# Nanobody variants against the mRNA interferase MqsR

The target was the mRNA interferase MqsR from Gammaproteobacteria.

Target sequence: MAEYRLEDVRKAAQQLNIEYRGRKVQRDAANLGYEICDVADCLCQLTERDFKKTHYRAIGPPDDEYICRYTKVVFDKERVDELYVKFSLIDNYLVVELASFHLPQF

Starting nanobody, numbered sequentially along the chain: EVQLVESGGGLVQPGGSLRLSCAASGFTLSDDKMSWVRQAPGKGLEWIGRINEFGELNYNPSLKSLVTISRDNSKNTLYLQMNSLRAEDTATYYCARRPGEPPYKSYWGQGTTVTVSS

The two are predicted to dock like this:
């Protein structure tokens, strides 16, 4: 089961209280054309069916991994992206710390 | 010893303005991420905004038009300016320090209470 409740994830994301865990995550999201509001919207639309596993780290809170389909609107056209999303909730669950945000890799 | 002491709360009329202060000691305020958070009676925590170690500001979009966060590094003090206050802004306001290293748990002050009432 996921470490974090999606209700808590949505609450933090709706406030745009999202931090990128490093430059790679930030660059990956930017390269896909996702601004912070797009990332937040994606997080708010995650479902339990999208959950894959929880990653436990030696230092820091666990990360939950999701693979989801997200419909992005670009100039009134829809683009469906399949996204690998990994994050934790920190600071009394007020903040989403985004660990991964990119296309899935095989 | 790390301490955060909020002040400036009190009773204010609807439509009024108020500036809250958070005096920090035991660390250099500009080295860490600093946030304002509030809790209305009977409600959960609501994040107001954050100023990071580079001076960049991020706000809760529902509050962005009503608040301004600033700091005075020479006084090691964080400020929250609130304008156009309404009854729903009645809450205890906390400043919070979040270190950049794990654990990412914030250190909180005791809070200062703002009451917006006719």
């Amino acid at each position: 089961m996921a470490e974090y409740r999606l209700e808590d994830v949505r609450k933090a994301a709706q406030q745009l209280n999202i931090e990128y865990r490093g430059r790679k995550v930030q660059r990956d999201a930017a390269n896909l054309g996702y601004e912070i509001c797009d990332v937040a919207d994606c997080l708010c639309q995650l479902t339990e069916r999208d959950f894959k596993k929880t990653h436990y780290r030696a230092i820091g809170p666990p990360d939950d991994e999701y693979i989801c389909r997200y419909t992005k609107v670009v100039f009134d056209k829809e683009r469906v992206d399949e996204l690998y999303v990994k994050f934790s909730l920190i600071d009394n669950y007020l903040v989403v710390e985004l660990a991964s945000f990119h296309l899935p890799q095989f | 010893e790390v301490q955060l002491v909020e002040s400036g709360g009190g009773l204010v009329q609807p439509g009024g303005s108020l500036r809250l202060s958070c005096a920090a000691s035991g660390f250099t305020l500009s080295d860490d991420k600093m946030s304002w958070v509030r809790q209305a009676p009977g409600k959960g925590l609501e994040w107001i905004g954050r100023i990071n170690e580079f001076g960049e500001l991020n706000y809760n979009p529902s509050l962005k038009s009503l608040v301004t966060i600033s700091r005075d590094n020479s006084k090691n003090t964080l400020y929250l300016q609130m304008n156009s206050l309404r009854a729903e802004d009645t809450a205890t306001y906390y400043c919070a320090r979040r270190p950049g290293e794990p654990p990412y748990k914030s250190y909180w002050g005791q809070g200062t209470t703002v009451t917006v009432s006719s």

All structures and binding outcomes here are predictions drawn from modeled interfaces, and none was measured.

## CDR2 and CDR3 at the target's Glu19 and Asp91

Trial 1 made the substitution R50N in CDR2 and was predicted to weaken binding greatly. In the starting design, the binder's Arg50 hydrogen-bonded to the target's Asn17 and lay against its Glu19, forming a salt bridge. Asparagine can form hydrogen bonds, but it is short and neutral, so it probably could not replace that charge pair. The variant had no reliable modeled pose, and the starting design remained the current lead.

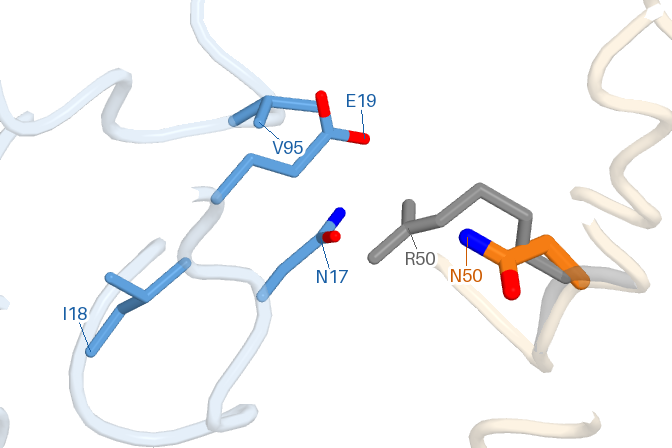
R50N laid onto the earlier design's pose, with the old side chain in gray, the new one in orange and target residues Asn17, Ile18, Glu19 and Val95 in blue. The close-ups each come from a single predicted structure, whose polar contacts are dashed; the text counts only contacts that most of the models share.

Trial 2 introduced R98K in CDR3, and predicted affinity decreased sharply. The binder's Arg98 had formed salt bridges with the target's Glu19 and Asp91 while resting against its Ile90. Lysine kept the positive charge, yet the variant could not be placed with confidence. This suggested a need for arginine's flat guanidinium group, which donates hydrogen bonds across a wider span than lysine's amine.

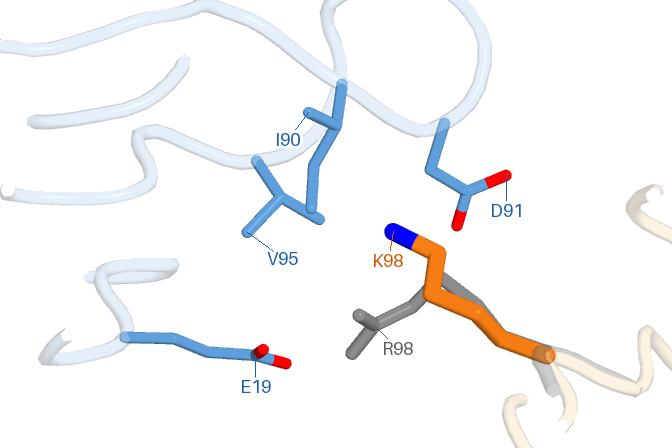
R98K laid onto the earlier design's pose, with target residues Glu19, Ile90, Asp91 and Val95.

Trial 3, R98E, was predicted to be severely damaging. Glutamate reversed the charge at a position that had paired with the target's Glu19 and Asp91. Repulsion among the carboxylates was a likely contributor, although no dependable pose emerged to show it.

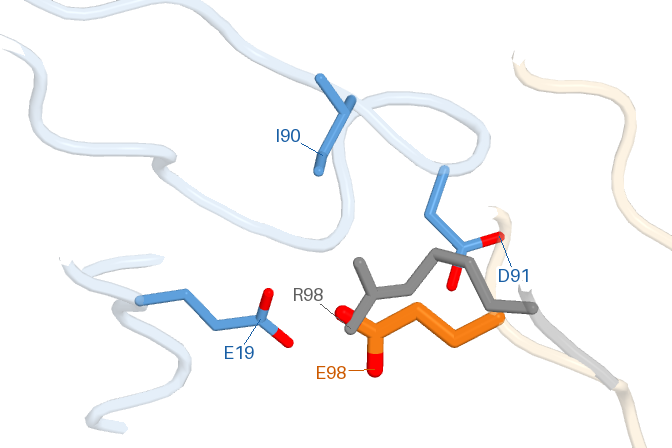
R98E overlaid on the earlier pose, beside target residues Glu19, Ile90 and Asp91.

In trial 4, R98S brought a large decrease in predicted affinity, and the binder's placement became uncertain. Serine carries no charge to repel the target's acids, but it is probably too short to reach them or to cover the target's Ile90. Simply losing arginine's contacts therefore seemed enough to do the harm.

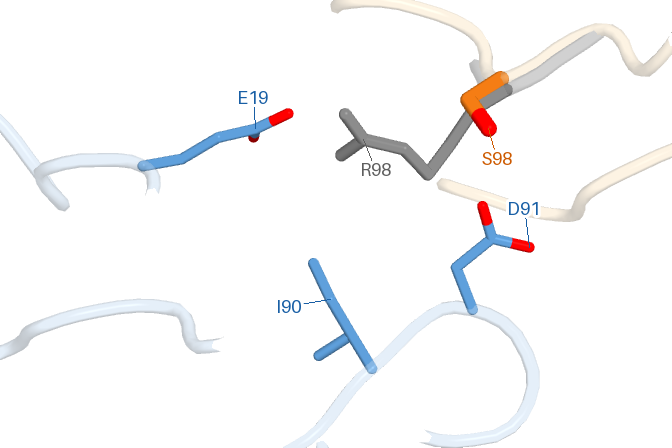
R98S superimposed on the earlier pose, with target residues Glu19, Ile90 and Asp91.

Trial 5 tested R50K, which was predicted to weaken binding markedly. Lysine could in principle have kept the salt bridge to the target's Glu19, but no convincing complex resulted. Engaging Glu19 and the target's Asn17 together may require arginine's broader tip. As at binder position 98, conserving charge did not conserve the predicted interface.

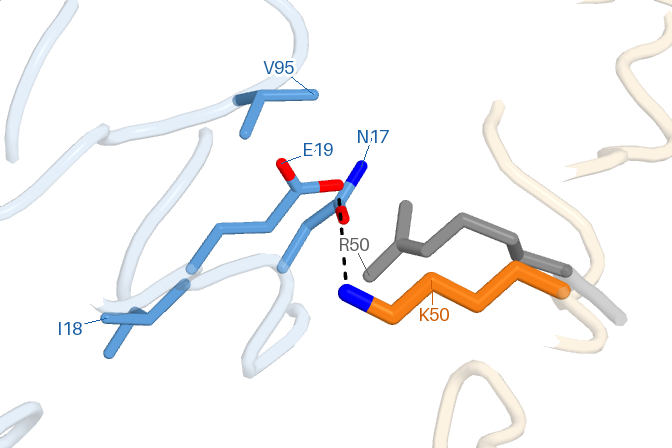
Close-up of R50K with target residues Asn17, Ile18, Glu19 and Val95.

Trial 6 placed S106N in CDR3 and was predicted to be highly damaging. The binder's Ser106 had hydrogen-bonded to the target's Asp91, whereas the asparagine variant gave no trustworthy contacts. An amide is also a hydrogen-bond donor, but it is bulkier than a hydroxyl and sits farther from the backbone, which may have spoiled a close fit.

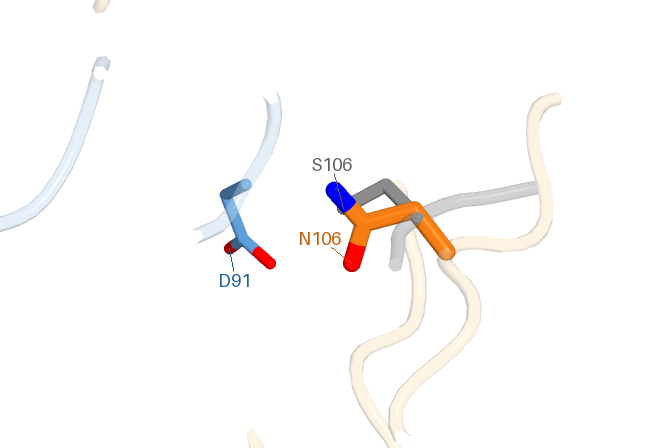
Close-up of S106N with target residue Asp91.

With R98L in trial 7, predicted affinity fell steeply. Leucine might have preserved nonpolar contact with the target's Ile90, but it offered nothing to the carboxylates of Glu19 and Asp91. The lack of a settled pose suggested that the hydrocarbon part of arginine was not its whole contribution.

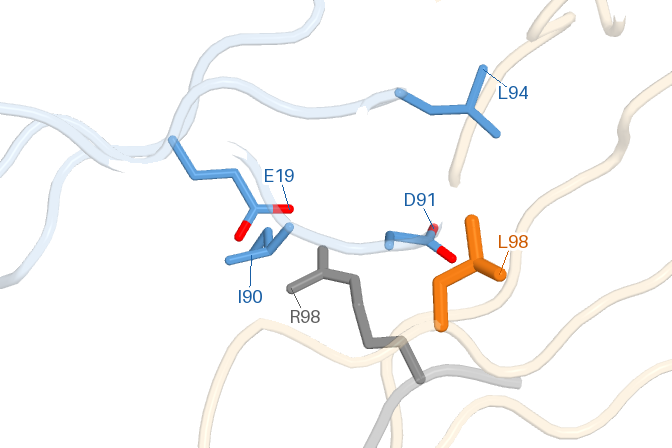
R98L laid onto the earlier pose, among target residues Glu19, Ile90, Asp91 and Leu94.

Trial 8, R50I, was predicted to weaken binding substantially and left the binding geometry unresolved. Isoleucine's side chain can supply neither the hydrogen bond to the target's Asn17 nor the salt bridge to its Glu19. Covering such groups with hydrocarbon is generally costly, because they lose water without gaining a partner.

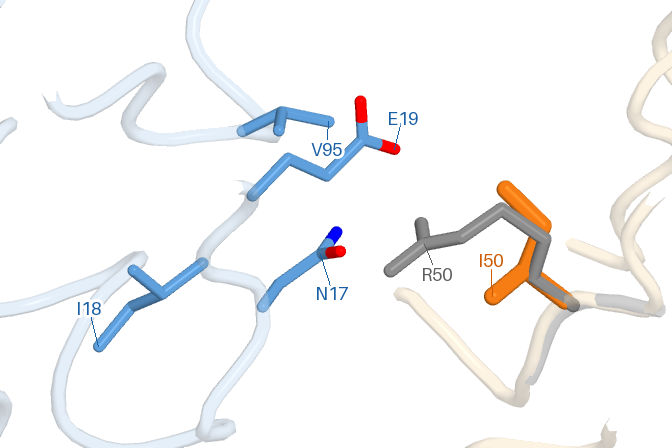
R50I overlaid on the earlier pose, with target residues Asn17, Ile18, Glu19 and Val95.

Trial 9 introduced R98D, and predicted affinity decreased greatly. Aspartate is shorter than glutamate, but holding the negative charge nearer the backbone did not restore a credible pose. The likely problem was again the loss of arginine's salt bridges, compounded by an acid facing the target's Glu19 and Asp91.

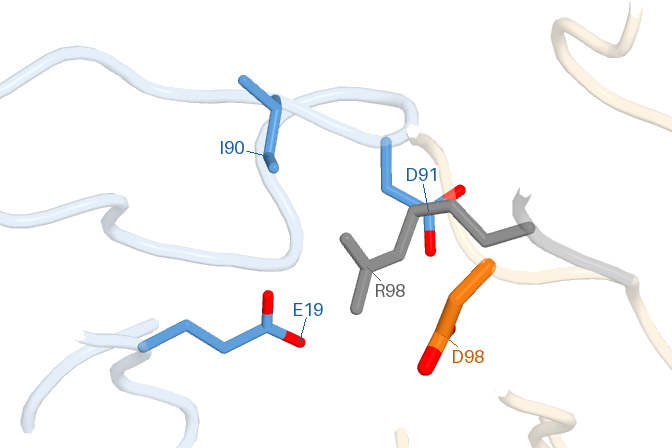
R98D superimposed on the earlier pose, beside target residues Glu19, Ile90 and Asp91.

In trial 10, R50L was predicted to be very damaging. Leucine branches farther from the backbone than isoleucine, yet it too gave no reliable complex. Their shared inability to bond with the target's Asn17 and Glu19 was a more plausible explanation than either shape.

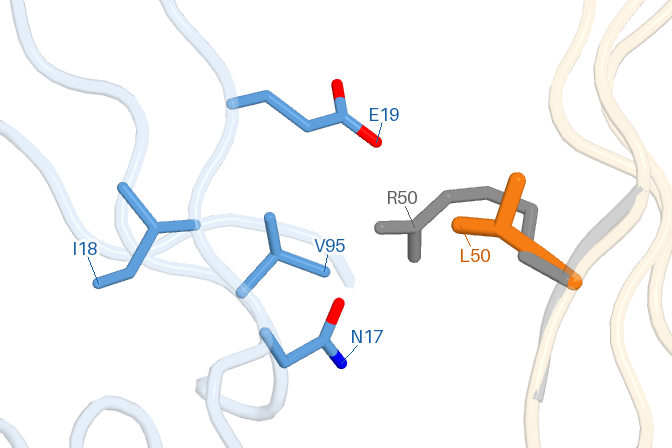
R50L laid onto the earlier pose, with target residues Asn17, Ile18, Glu19 and Val95.

Trial 11 made the substitution S106Y and was predicted to weaken binding severely. Tyrosine retains a hydroxyl, but carries it at the far end of a large ring, probably well beyond where serine met the target's Asp91. Crowding was also possible, though the pose was too uncertain to tell.

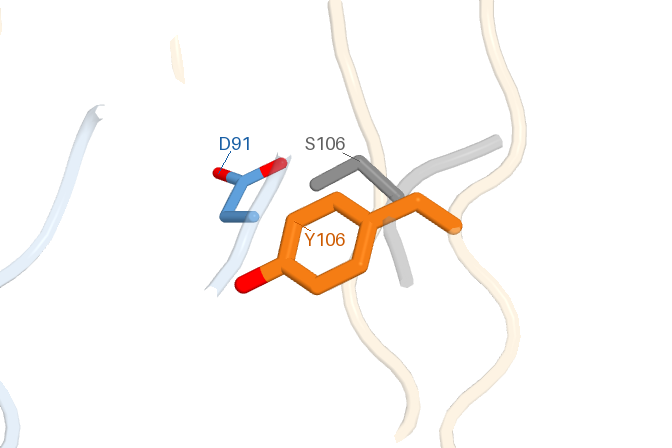
S106Y overlaid on the earlier pose, with target residue Asp91.

Trial 12, S106K, produced a large drop in predicted affinity. A lysine near the target's Asp91 might have turned serine's hydrogen bond into a salt bridge, but no well-defined complex appeared. Complementary charge helps only when the side chain fits, and this one may have been too long.

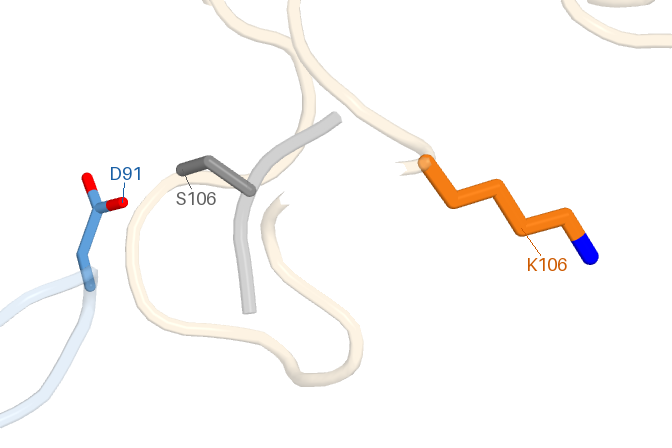
S106K superimposed on the earlier pose, with target residue Asp91.

Trial 13 tested S106D, which was predicted to be strongly damaging and gave no dependable pose. Aspartate is fairly small, but it lacks serine's donor hydroxyl and would be expected to repel the target's Asp91. None of the substitutions so far was carried forward, so the starting design was still the current lead.

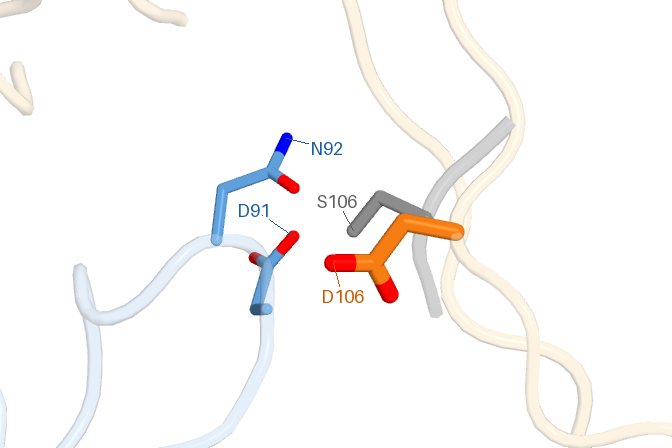
S106D laid onto the earlier pose, with target residues Asp91 and Asn92.

## CDR3 near the target's Ile90

Trial 14 introduced Y104W in CDR3 and was predicted to strengthen binding greatly. The binder's Tyr104 had rested against the target's Ile90 and Glu97. Tryptophan kept the Ile90 contact, gave up Glu97 and lay against the target loop formed by Ile59, Gly60 and Pro61. Its larger ring system plausibly suited this mostly nonpolar surface, spanning from strand to loop.

Contacts also shifted elsewhere. The binder's Leu45 gained a backbone hydrogen bond to the target's Lys11, and the binder's Trp108 gained a hydrogen bond to the target's Asp91. Meanwhile, the binder's Arg98 lost its salt bridge to Asp91, and its Pro102 lost contact with Ile59. The predicted gain may thus have reflected a wider adjustment as well as the ring's own packing. The Y104W variant became the current lead.

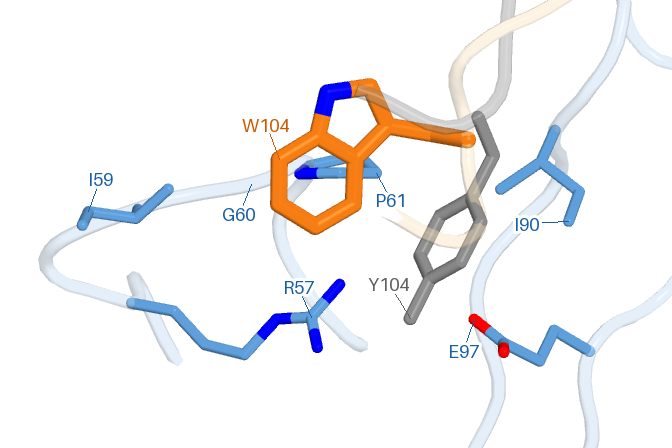
Close-up of Y104W with target residues Arg57, Ile59, Gly60, Pro61, Ile90 and Glu97.

## Around the target's Asn17 and Glu19

Trial 15 added R98F to the current lead, and predicted affinity decreased sharply. In this background, the binder's Arg98 formed a salt bridge with the target's Glu19 and leaned against its Asp91. Phenylalanine offered bulk and a flat face without charge, and the variant could not be positioned reliably. Arginine apparently still mattered even without its salt bridge to Asp91.

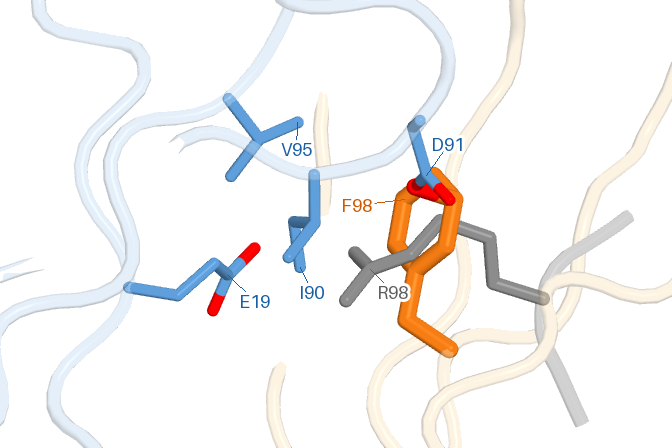
Close-up of R98F with target residues Glu19, Ile90, Asp91 and Val95.

Trial 16, N58K in CDR2, was predicted to weaken binding greatly. The binder's Asn58 had made no consistent contact with the target. Lysine formed a hydrogen bond to the backbone of the target's Ile18 and a salt bridge with its Glu19, but the binder's Arg50 lost its hydrogen bond to the target's Asn17.

Glu19 was already paired with the binder's Arg50 and Arg98, so another positive group may have disturbed that arrangement. New contacts have to be weighed against what they displace, and this substitution was not kept.

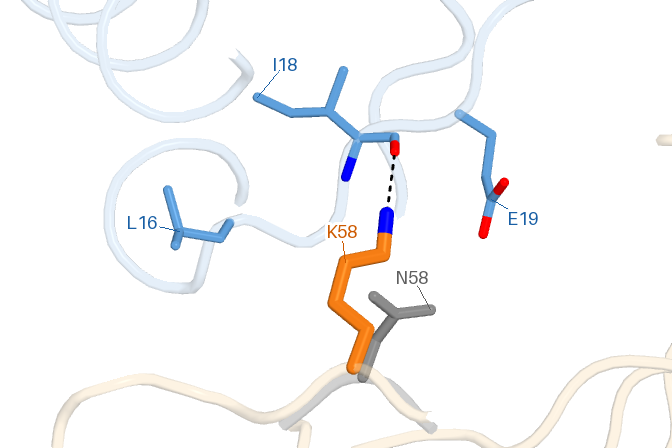
Close-up of N58K with target residues Leu16, Ile18 and Glu19.

In trial 17, R50H decreased predicted affinity. Histidine only grazed the target's Asn17 and reproduced neither arginine's hydrogen bond there nor its contacts with Glu19. The binder's Lys33, in CDR1, gained a salt bridge to Glu19, which may have cushioned the loss. The setback was milder than with other replacements at position 50, but those lacked Trp104, so the difference could not be credited to histidine alone. The current lead was unchanged.

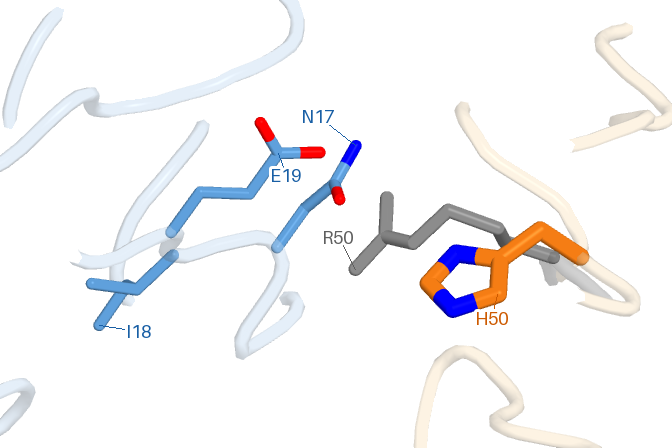
Close-up of R50H with target residues Asn17, Ile18 and Glu19.

## CDR3 near the target's Glu97

Trial 18 added P103Y in CDR3 and was predicted to be advantageous. The binder's Pro103 had touched the target's Glu97. Tyrosine retained that contact, settled against the target's Ile90 and hydrogen-bonded to its Arg57. Elsewhere, the binder's Leu45 lost contact with the target's Asn92. A ring with a polar tip probably suited this mixed surface, covering a nonpolar side chain while reaching a charged one. The substitution was carried forward alongside Y104W.

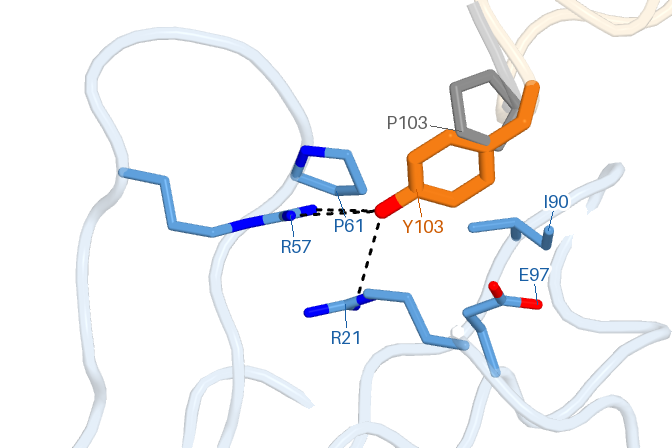
Close-up of P103Y with target residues Arg21, Arg57, Pro61, Ile90 and Glu97.

## The whole interface

The best design overall combined P103Y and Y104W, and its predicted binding was far stronger than that of the starting nanobody. Its interface was modeled with confidence.

Final sequence: EVQLVESGGGLVQPGGSLRLSCAASGFTLSDDKMSWVRQAPGKGLEWIGRINEFGELNYNPSLKSLVTISRDNSKNTLYLQMNSLRAEDTATYYCARRPGEPYWKSYWGQGTTVTVSS

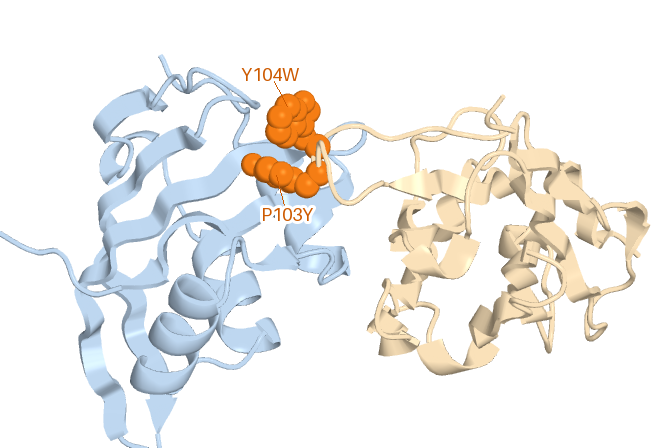
The whole final complex, with the target in pale blue, the binder in pale orange and the side chains changed by P103Y and Y104W as orange spheres.

The predictions favored a polar core built on arginines at binder positions 50 and 98. Each formed a salt bridge with the target's Glu19, while Arg50 also hydrogen-bonded to the target's Asn17 and Arg98 lay against its Asp91. At binder position 106, they favored serine, a small hydrogen-bonding partner for Asp91. Beside this core, they favored aromatic side chains in CDR3: tryptophan at 104 to cover the target's Ile90 and the loop from Ile59 to Pro61, and tyrosine at 103 to contact its Ile90, Glu97 and Arg57.

The framework completed the modeled interface. The binder's Val37, Leu45 and Trp108 gathered around the target's Leu94, while the binder's Trp47, Asn60 and Pro61 met the target stretch from Gln15 to Asn17. Leu45 and Trp47 also made backbone hydrogen bonds to the target's Lys11 and Gln15, respectively. These positions were never varied, so their preferences remained untested.

The predictions argued against replacing either arginine, even with lysine, against larger or charged side chains at binder position 106, and against adding a lysine at position 58 near the already paired Glu19. They favored a binder that kept Arg50, Arg98 and Ser106 intact and extended its aromatic packing through Tyr103 and Trp104.